# Fitting an antibody to a peptidoglycan binding-like domain

The surface covered by this antibody Fv combined a hydrophobic patch, exposed loop backbone and a helix rich in basic side chains. It belonged to a peptidoglycan binding-like domain-containing protein from Calditerricola satsumensis.

Target sequence: MVIDGPLFGYAGVEYRKLVRGDRGSLVVLVQNRLRAAGYYKGSCHGVFDGATEYAVKRFQRAWGLPVTGLIGWQDYVALGLIE

Starting antibody: VH: QVQLQESGPGLVKPSETLSLTCTVSGGSISSRPSILGWIRQPPGKGLEWIGSIARSGITYYNPSLKSRVTISVDTSKNQFSLKMNSMTAADTAVYYCARRVLEFDDDDDPDDDEIKVYWGQGTLVTVSS VL: QSALTQPPSVSGAPGQRVAISCTGSSANIGGGFYVHWYQQLPRTAPKLLIYGNSNRPSGVPDRFSGSQSGTSASLVITGLQPEDEADYFCQSLNNIGGAQVFGTGTKVTVL

Here is the predicted structure of the unmutated complex.
């Protein structure tokens, strides 16, 4: 399963790959999910910063996902944002 | 030391609902990010994952069982639970609870984090008329 | 979906090497999802033996090792000991609905 290109739609939300340096509402959504799961302790400010990347890596390791520090389709599924 | 213990009835009638509780002692289930799970093993057979619940409250279920399974958490009692509807003889198994924990310090490199998995002793549930 | 496929049994004499395969698909191991291994001694709960394809938890002897390639994983036991007689299960995440999947299990017999 590969997220490729800038956007894809699911349940009325357009998702994309997220990397360090990205910003916006998808980053807020991811930060909220990572914080609720206990991997992220910062504010959900919508900037994919170093703390967000570390939280993503911890989430990935705990779930047995590839530890990339990036958010792709497999990560959105494991975060419960996509089926 | 962290310990998990399953509790609930050992005998369930066909078509009835199984209700099991896993009690965690020696540590809070909410103090570290963890994945809480239920696994079963029919006598003499392999392990089958039933479902999991993340600290966030998001649940994940085995697709073949999803229509009749509910997993929930009660952090105030340090417990999590399994309900499984419409039990049949095929559901006779040892039922295990498990807790997967990621050990980390916020200042540490995530590449060095260790996974620990704690299992309950298991409880035999027999479905018999 | 489908369970990960393992041989039903393997055997070896004390001191020998045995290997247990765990075959999956692009939906799990081949998709880059990590493999965990569990040892289950008779009438006991499983115990984590290997995590993240190849990492040994504290207290697991170094005669146990794991690896992954393509859609398959392998557990190797060197210097086989009588106490290694147990069932061994692999486990991987499946990208369908965040599901987890166990292997079919392998009984190791020490001759």
């Amino acid at each position: 399963m590969v997220i490729d290109g800038p956007l894809f739609g699911y349940a009325g939300v357009e998702y994309r790959k997220l990397v360090r340096g990205d910003r916006g509402s998808l980053v807020v959504l991811v930060q909220n999910r990572l914080r609720a799961a206990g991997y992220y302790k910062g504010s959900c400010h919508g900037v994919f910063d170093g703390a967000t990347e570390y939280a993503v890596k911890r989430f990935q390791r705990a779930w047995g996902l590839p530890v990339t520090g990036l958010i792709g389709w497999q990560d959105y599924v494991a975060l419960g944002l996509i089926e | 030391q962290v310990q998990l213990q399953e509790s609930g009835p050992g005998l369930v009638k066909p078509s009835e609902t199984l209700s099991l509780t896993c009690t965690v002692s020696g540590g809070s289930i909410s103090s570290r990010p963890s994945i809480l799970g239920w696994i079963r093993q029919p006598p003499g057979k392999g392990l089958e994952w039933i479902g999991s619940i993340a600290r966030s409250g998001i649940t994940y279920y085995n697709p073949s069982l999803k229509s009749r399974v509910t997993i929930s958490v009660d952090t105030s009692k340090n417990q999590f639970s399994l309900k499984m509807n419409s039990m049949t003889a095929a559901d006779t198994a040892v039922y295990y609870c498990a807790r997967r924990v990621l050990e980390f310090d916020d200042d540490d490199d995530p590449d060095d984090d260790e996974i620990k998995v704690y299992w309950g002793q298991g409880t035999l549930v027999t479905v018999s008329s | 979906q489908s369970a990960l496929t393992q041989p039903p049994s393997v055997s070896g004499a004390p001191g020998q090497r045995v290997a247990i395969s765990c075959t999956g698909s692009s939906a799990n191991i081949g998709g880059g999802f990590y493999v965990h291994w569990y040892q289950q001694l008779p009438r006991t709960a499983p115990k984590l033996l290997i995590y993240g394809n190849s990492n040994r938890p504290s207290g697991v002897p170094d005669r146990f090792s794991g690896s992954q390639s393509g859609t398959s994983a392998s557990l190797v036991i060197t210097g086989l000991q009588p106490e290694d007689e147990a069932d061994y299960f692999c486990q991987s995440l499946n990208n369908i609905g965040g599901a987890q999947v166990f292997g079919t299990g392998t009984k190791v017999t020490v001759l």

All structures and outcomes were computed, and none was tested by experiment. Numbering runs sequentially along each chain. Antibody residues are marked heavy or light, and all others are the target's. Each design was made from the template, the best design up to that point.

## 1. Heavy 55, 102 and 105

Changing R to V at heavy position 55, L to V at 102 and D to L at 105 lowered predicted affinity. In the template, heavy R55 lay against A37 and G38, heavy L102 sat among Y39, R58, R61 and A62, and the backbone of heavy D105 hydrogen-bonded to R58. The shorter valines may have lost packing, but the design could not be placed reliably on the target.

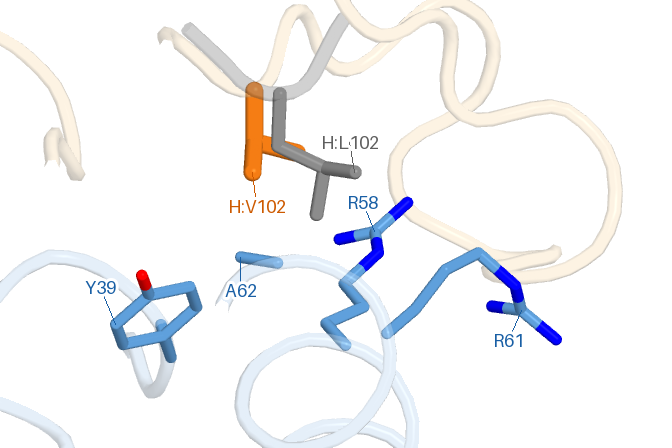
L to V at heavy position 102, with the old side chain gray, the new one orange, and target Y39, R58, R61 and A62 blue. Each close-up shows one of several predicted models, with close polar atoms joined by dashes; the discussion ignores those that don't recur across predictions.

## 2. Light 32, 33 and 98

With G to V at light position 32, F to L at 33 and G to E at 98, predicted binding worsened greatly. Light F33 had covered L65 and Q74, while both glycines only grazed the target. No dependable pose emerged; losing the ring and putting a charge near hydrophobic V77 were both plausible costs.

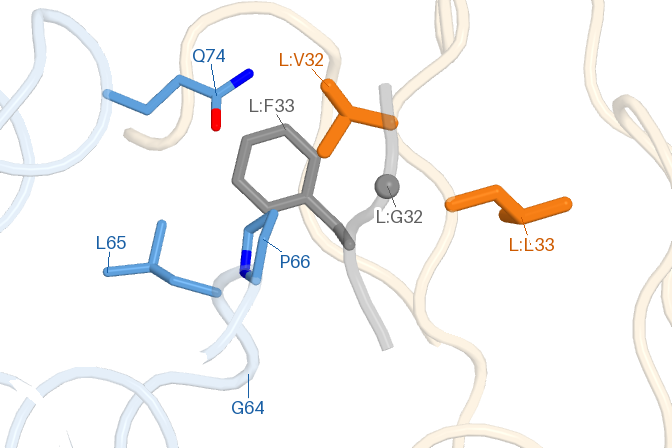
F to L at light position 33 and G to V at 32, overlaid on the template pose beside target G64, L65, P66 and Q74.

## 3. Heavy 60, 102 and 106

The design with Y to P at heavy position 60, L to I at 102 and D to E at 106 was expected to bind far less avidly than the template. Heavy Y60 had contacted W63 and hydrogen-bonded to the A78 backbone, and heavy D106 had paired with K41. The new contacts were uncertain, but proline lacked tyrosine's hydroxyl and may have distorted CDR-H2.

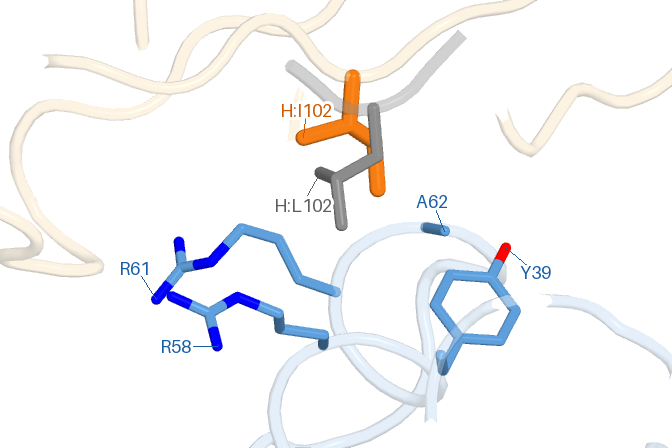
L to I at heavy position 102, overlaid on the template pose beside target Y39, R58, R61 and A62.

## 4. Heavy 58, 100 and 104

After I to P at heavy position 58, R to G at 100 and F to L at 104, modelled binding moved sharply downward. Heavy I58 had met R33 and G80, heavy R100 had brushed A62, and heavy F104 had rested on R58. Proline and glycine may have altered the loop shapes, although no reliable pose was available to show it.

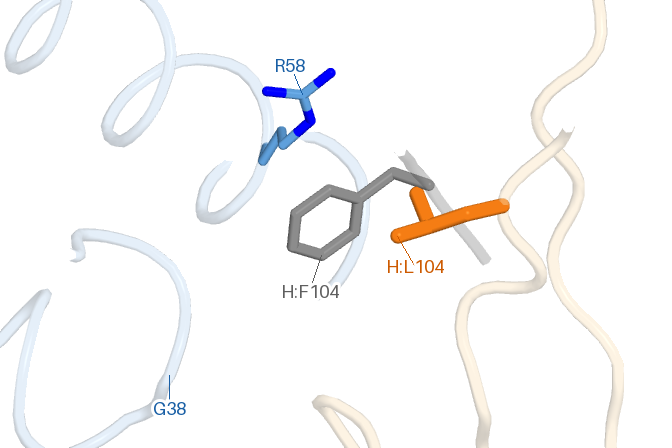
F to L at heavy position 104, overlaid on the template pose beside target G38 and R58.

## 5. Heavy 113

With D to Q at heavy position 113, the antibody was predicted to underperform the template severely. This CDR-H3 aspartate had formed a salt bridge with R58. Neutral glutamine alone was enough to leave the pose uncertain, suggesting that a negative charge here helped anchor the loop to the basic helix.

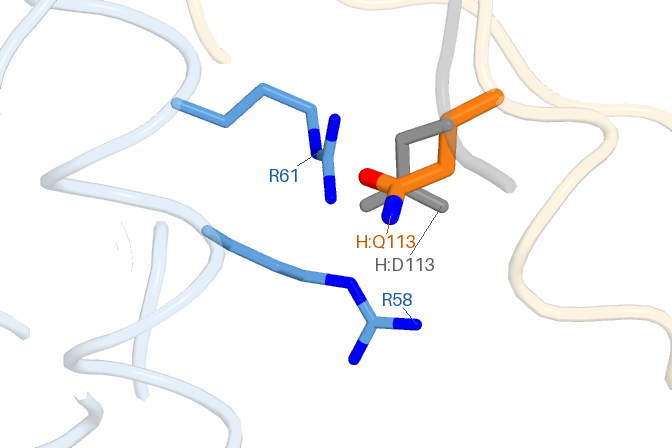
D to Q at heavy position 113, overlaid on the template pose beside target R58 and R61.

## 6. Heavy 102 and 110, light 93

Changing L to F at heavy position 102, P to D at heavy 110 and L to F at light 93 greatly lowered predicted affinity. Heavy P110 had lain against Y54, K57 and R58, and light L93 against L65. A larger ring may have crowded the interface, but no trustworthy structure identified the cause.

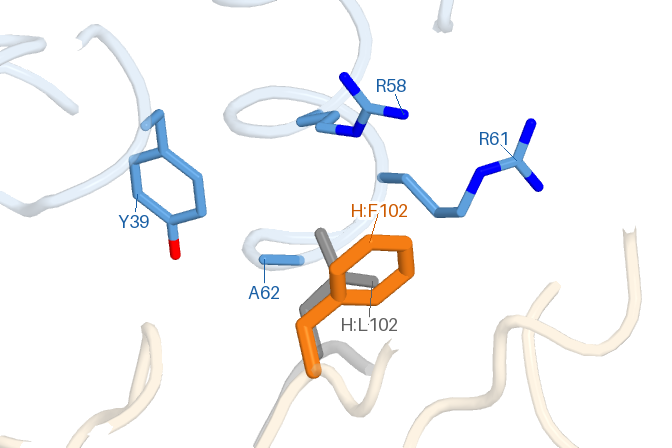
L to F at heavy position 102, overlaid on the template pose beside target Y39, R58, R61 and A62.

## 7. Heavy 55 and 60, light 32

With R to I at heavy position 55, Y to M at heavy 60 and G to V at light 32, predicted binding held about level, and the template stayed. Heavy M60 kept the W63 contact without the bond to A78. Heavy I55 made no steady contact and heavy S56 lost its packing, perhaps offset by heavy I58 reaching L79. Light V32 merely brushed P66, making it a less likely culprit in design 2.

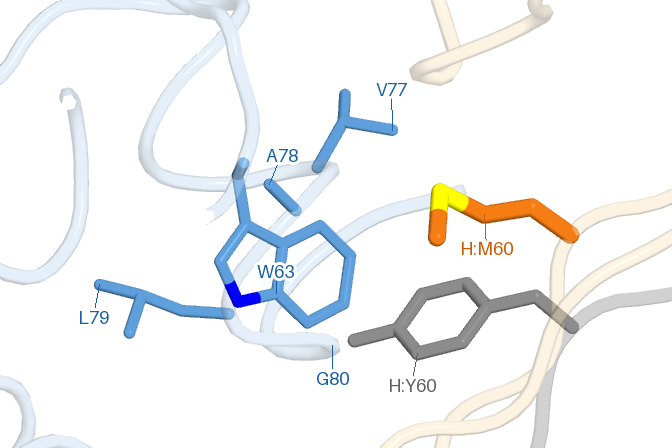
Y to M at heavy position 60, beside target W63, V77, A78, L79 and G80.

## 8. Heavy 102, 112 and 113

The design with L to W at heavy position 102, D to S at 112 and D to Q at 113 was expected to bind far less avidly. It had no convincing pose. Heavy D112 had lacked a steady target contact, while the change at heavy 113 had been damaging alone, so the bulky tryptophan could not be judged separately.

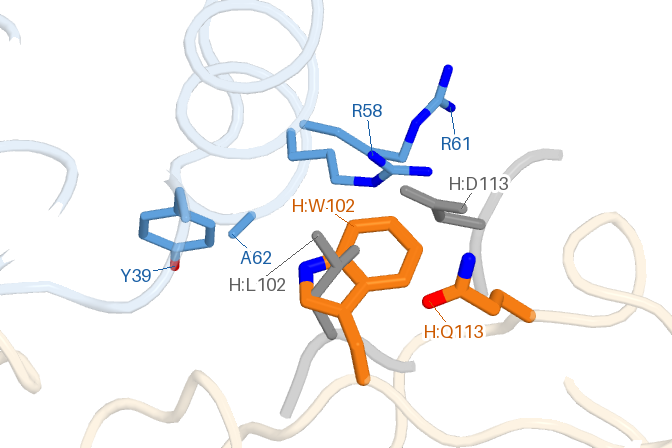
L to W at heavy position 102 and D to Q at 113, overlaid on the template pose beside target Y39, R58, R61 and A62.

## 9. Heavy 56 and 105, light 34

After S to L at heavy position 56, D to N at heavy 105 and Y to R at light 34, modelled binding fell steeply. Small heavy S56 had fitted against A36 and A37. Light Y34 had covered G64 and V67, with a backbone-to-backbone hydrogen bond to G64. Added bulk at the first site or charge at the second may have interfered, but the pose was unresolved.

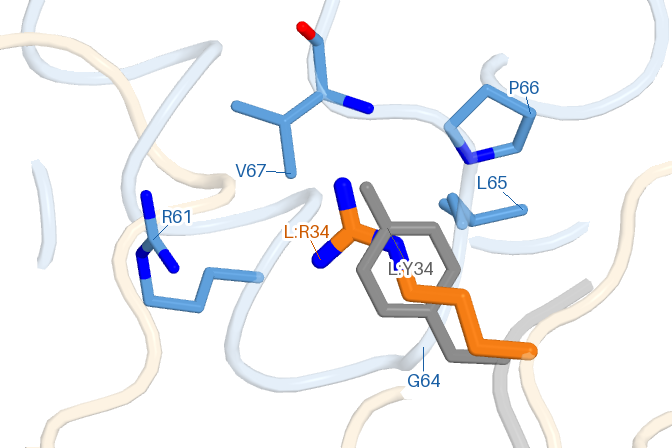
Y to R at light position 34, overlaid on the template pose beside target R61, G64, L65, P66 and V67.

## 10. Heavy 110, light 33 and 34

With P to S at heavy position 110, F to L at light 33 and Y to F at light 34, the antibody was predicted to fall far short of the template. Its placement was again uncertain. It shared light L33 with design 2, hinting that the aromatic ring against L65 and Q74 mattered.

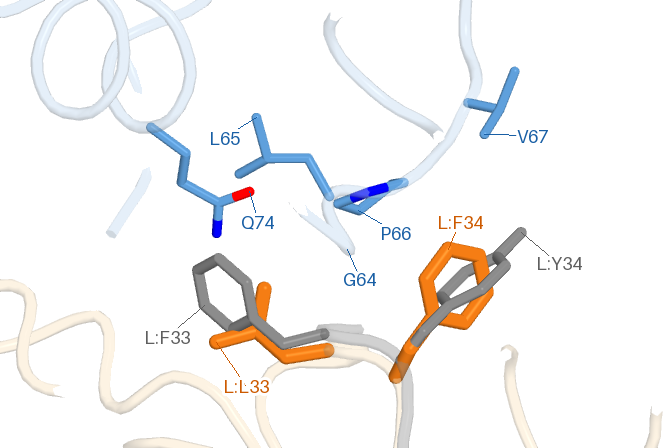
Y to F at light position 34 and F to L at 33, overlaid on the template pose beside target G64, L65, P66, V67 and Q74.

## 11. Light 98

Changing G to L at light position 98 raised predicted affinity. Glycine in this CDR-L3 position had scarcely reached V77, whereas leucine packed against L65, V77 and A78, probably burying more of the hydrophobic patch. Light L93 also gained contact with G64, while heavy S56 lost A37. This design became the template.

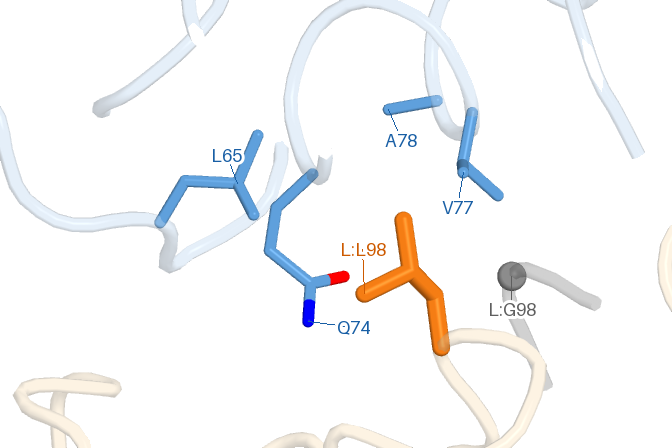
G to L at light position 98, beside target L65, Q74, V77 and A78.

## 12. Heavy 60, 104 and 110

With Y to H at heavy position 60, F to G at 104 and P to D at 110, predicted binding improved. Heavy H60 lay against W63 and A78, hydrogen-bonding to the backbone of V77 instead of A78. Heavy G104 and heavy D110 gave up most of their predecessors' packing, and heavy D105 lost its bond to R58.

Elsewhere, heavy R55 bonded to the A36 backbone, and salt bridges joined heavy K66 to E83 and heavy D113 to R61. These polar gains may have outweighed the losses, though no single change could be credited. All three were carried forward.

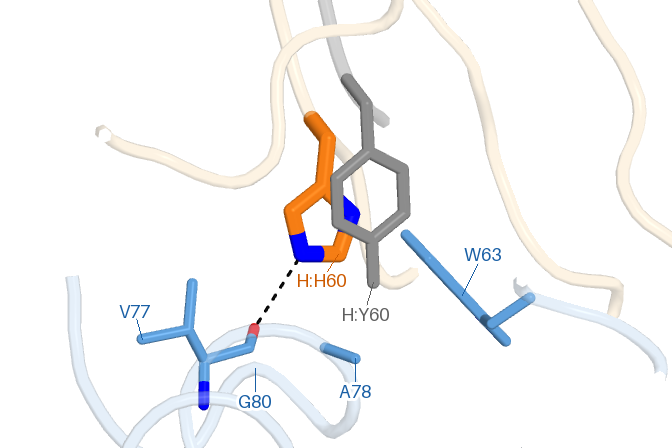
Y to H at heavy position 60, beside target W63, V77, A78 and G80.

## 13. Heavy 56 and 58, light 33

The design with S to A at heavy position 56, I to L at heavy 58 and F to L at light 33 was expected to bind far less avidly than the template. It adopted a different pose, in which heavy A56 lost A36 and heavy L58 left R33 and L79. Light F33 had covered L65, P66 and Q74, but leucine only grazed V28 and H45. This strengthened the case for the ring without isolating its effect.

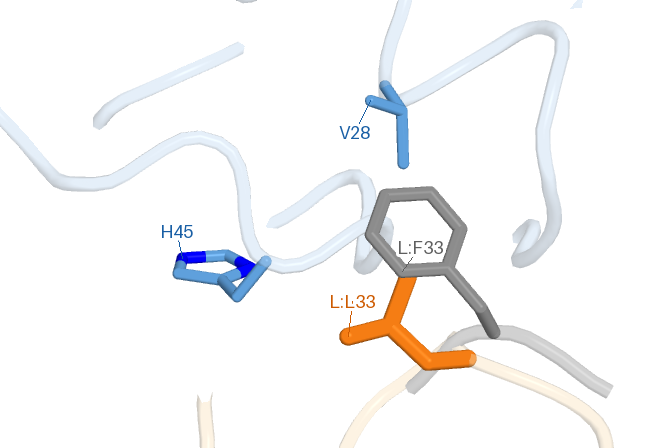
F to L at light position 33, with the template overlaid on this design's pose beside target V28 and H45.

## 14. Heavy 54, 102 and 108

After A to D at heavy position 54, L to F at 102 and D to Y at 108, modelled binding moved upward. Heavy F102 kept R58 and A62 and exchanged Y39 for R61, plausibly because aromatic rings pack well against arginine. Heavy D54 and heavy Y108 only brushed A37 and Y54, respectively. Heavy R55 gained a bond to the R35 backbone, and light Y34 gained packing against V67.

All three changes entered the template. It now held both heavy-chain changes from design 6, pointing to light F93, or the different background, as the earlier problem.

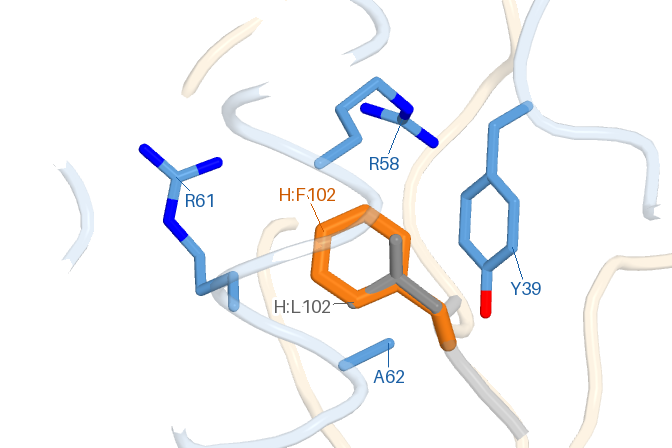
L to F at heavy position 102, beside target Y39, R58, R61 and A62.

## 15. Light 95

With N to S at light position 95, the antibody was predicted to perform like the template. Both side chains only skimmed Q74, consistent with a peripheral role. Heavy D107 lost its backbone hydrogen bond to Y54 without evident cost, and the change was not kept.

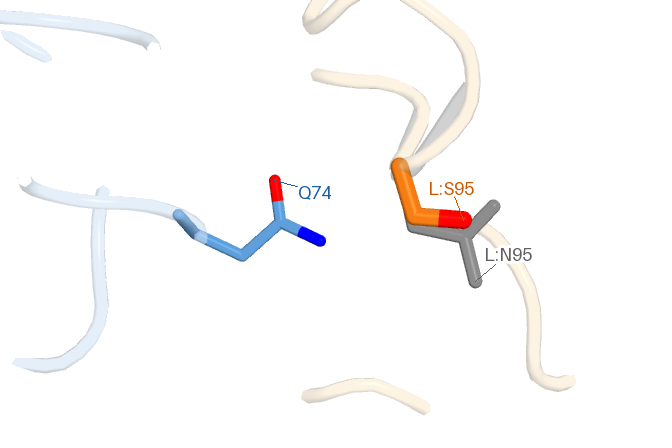
N to S at light position 95, beside target Q74.

## What the target wanted from a binder

Design 14 was the best overall, with a confidently modelled interface and far better predicted binding than the start. It combined the changes of designs 11, 12 and 14.

Final antibody: VH: QVQLQESGPGLVKPSETLSLTCTVSGGSISSRPSILGWIRQPPGKGLEWIGSIDRSGITHYNPSLKSRVTISVDTSKNQFSLKMNSMTAADTAVYYCARRVFEGDDDYDDDDDEIKVYWGQGTLVTVSS VL: QSALTQPPSVSGAPGQRVAISCTGSSANIGGGFYVHWYQQLPRTAPKLLIYGNSNRPSGVPDRFSGSQSGTSASLVITGLQPEDEADYFCQSLNNIGLAQVFGTGTKVTVL

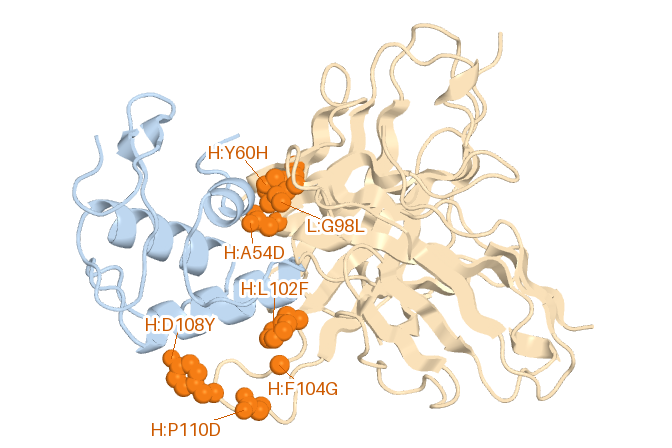
The final complex, with the target pale blue, the antibody pale orange and side chains that differ from the start as orange spheres.

The predictions favored hydrophobic cover over W63, L65, V77 and A78. Leucine at light 98 was the clearest gain, joined there by aromatic light F33, aliphatic light L93 and heavy H60, whose ring both packed and hydrogen-bonded. Along the basic helix, they favored a negative charge at heavy 113 and, in combination with other changes, phenylalanine at heavy 102 against R58 and R61. Heavy R55, heavy R100 and light Y34 bonded to exposed target backbone, while heavy K66 paired with E83.

The predictions most clearly disfavored replacing heavy D113 with neutral glutamine. Leucine at light 33, phenylalanine at light 93, charge at light 34 or 98, and proline at heavy 58 or 60 also appeared best avoided, although each was seen only alongside other changes.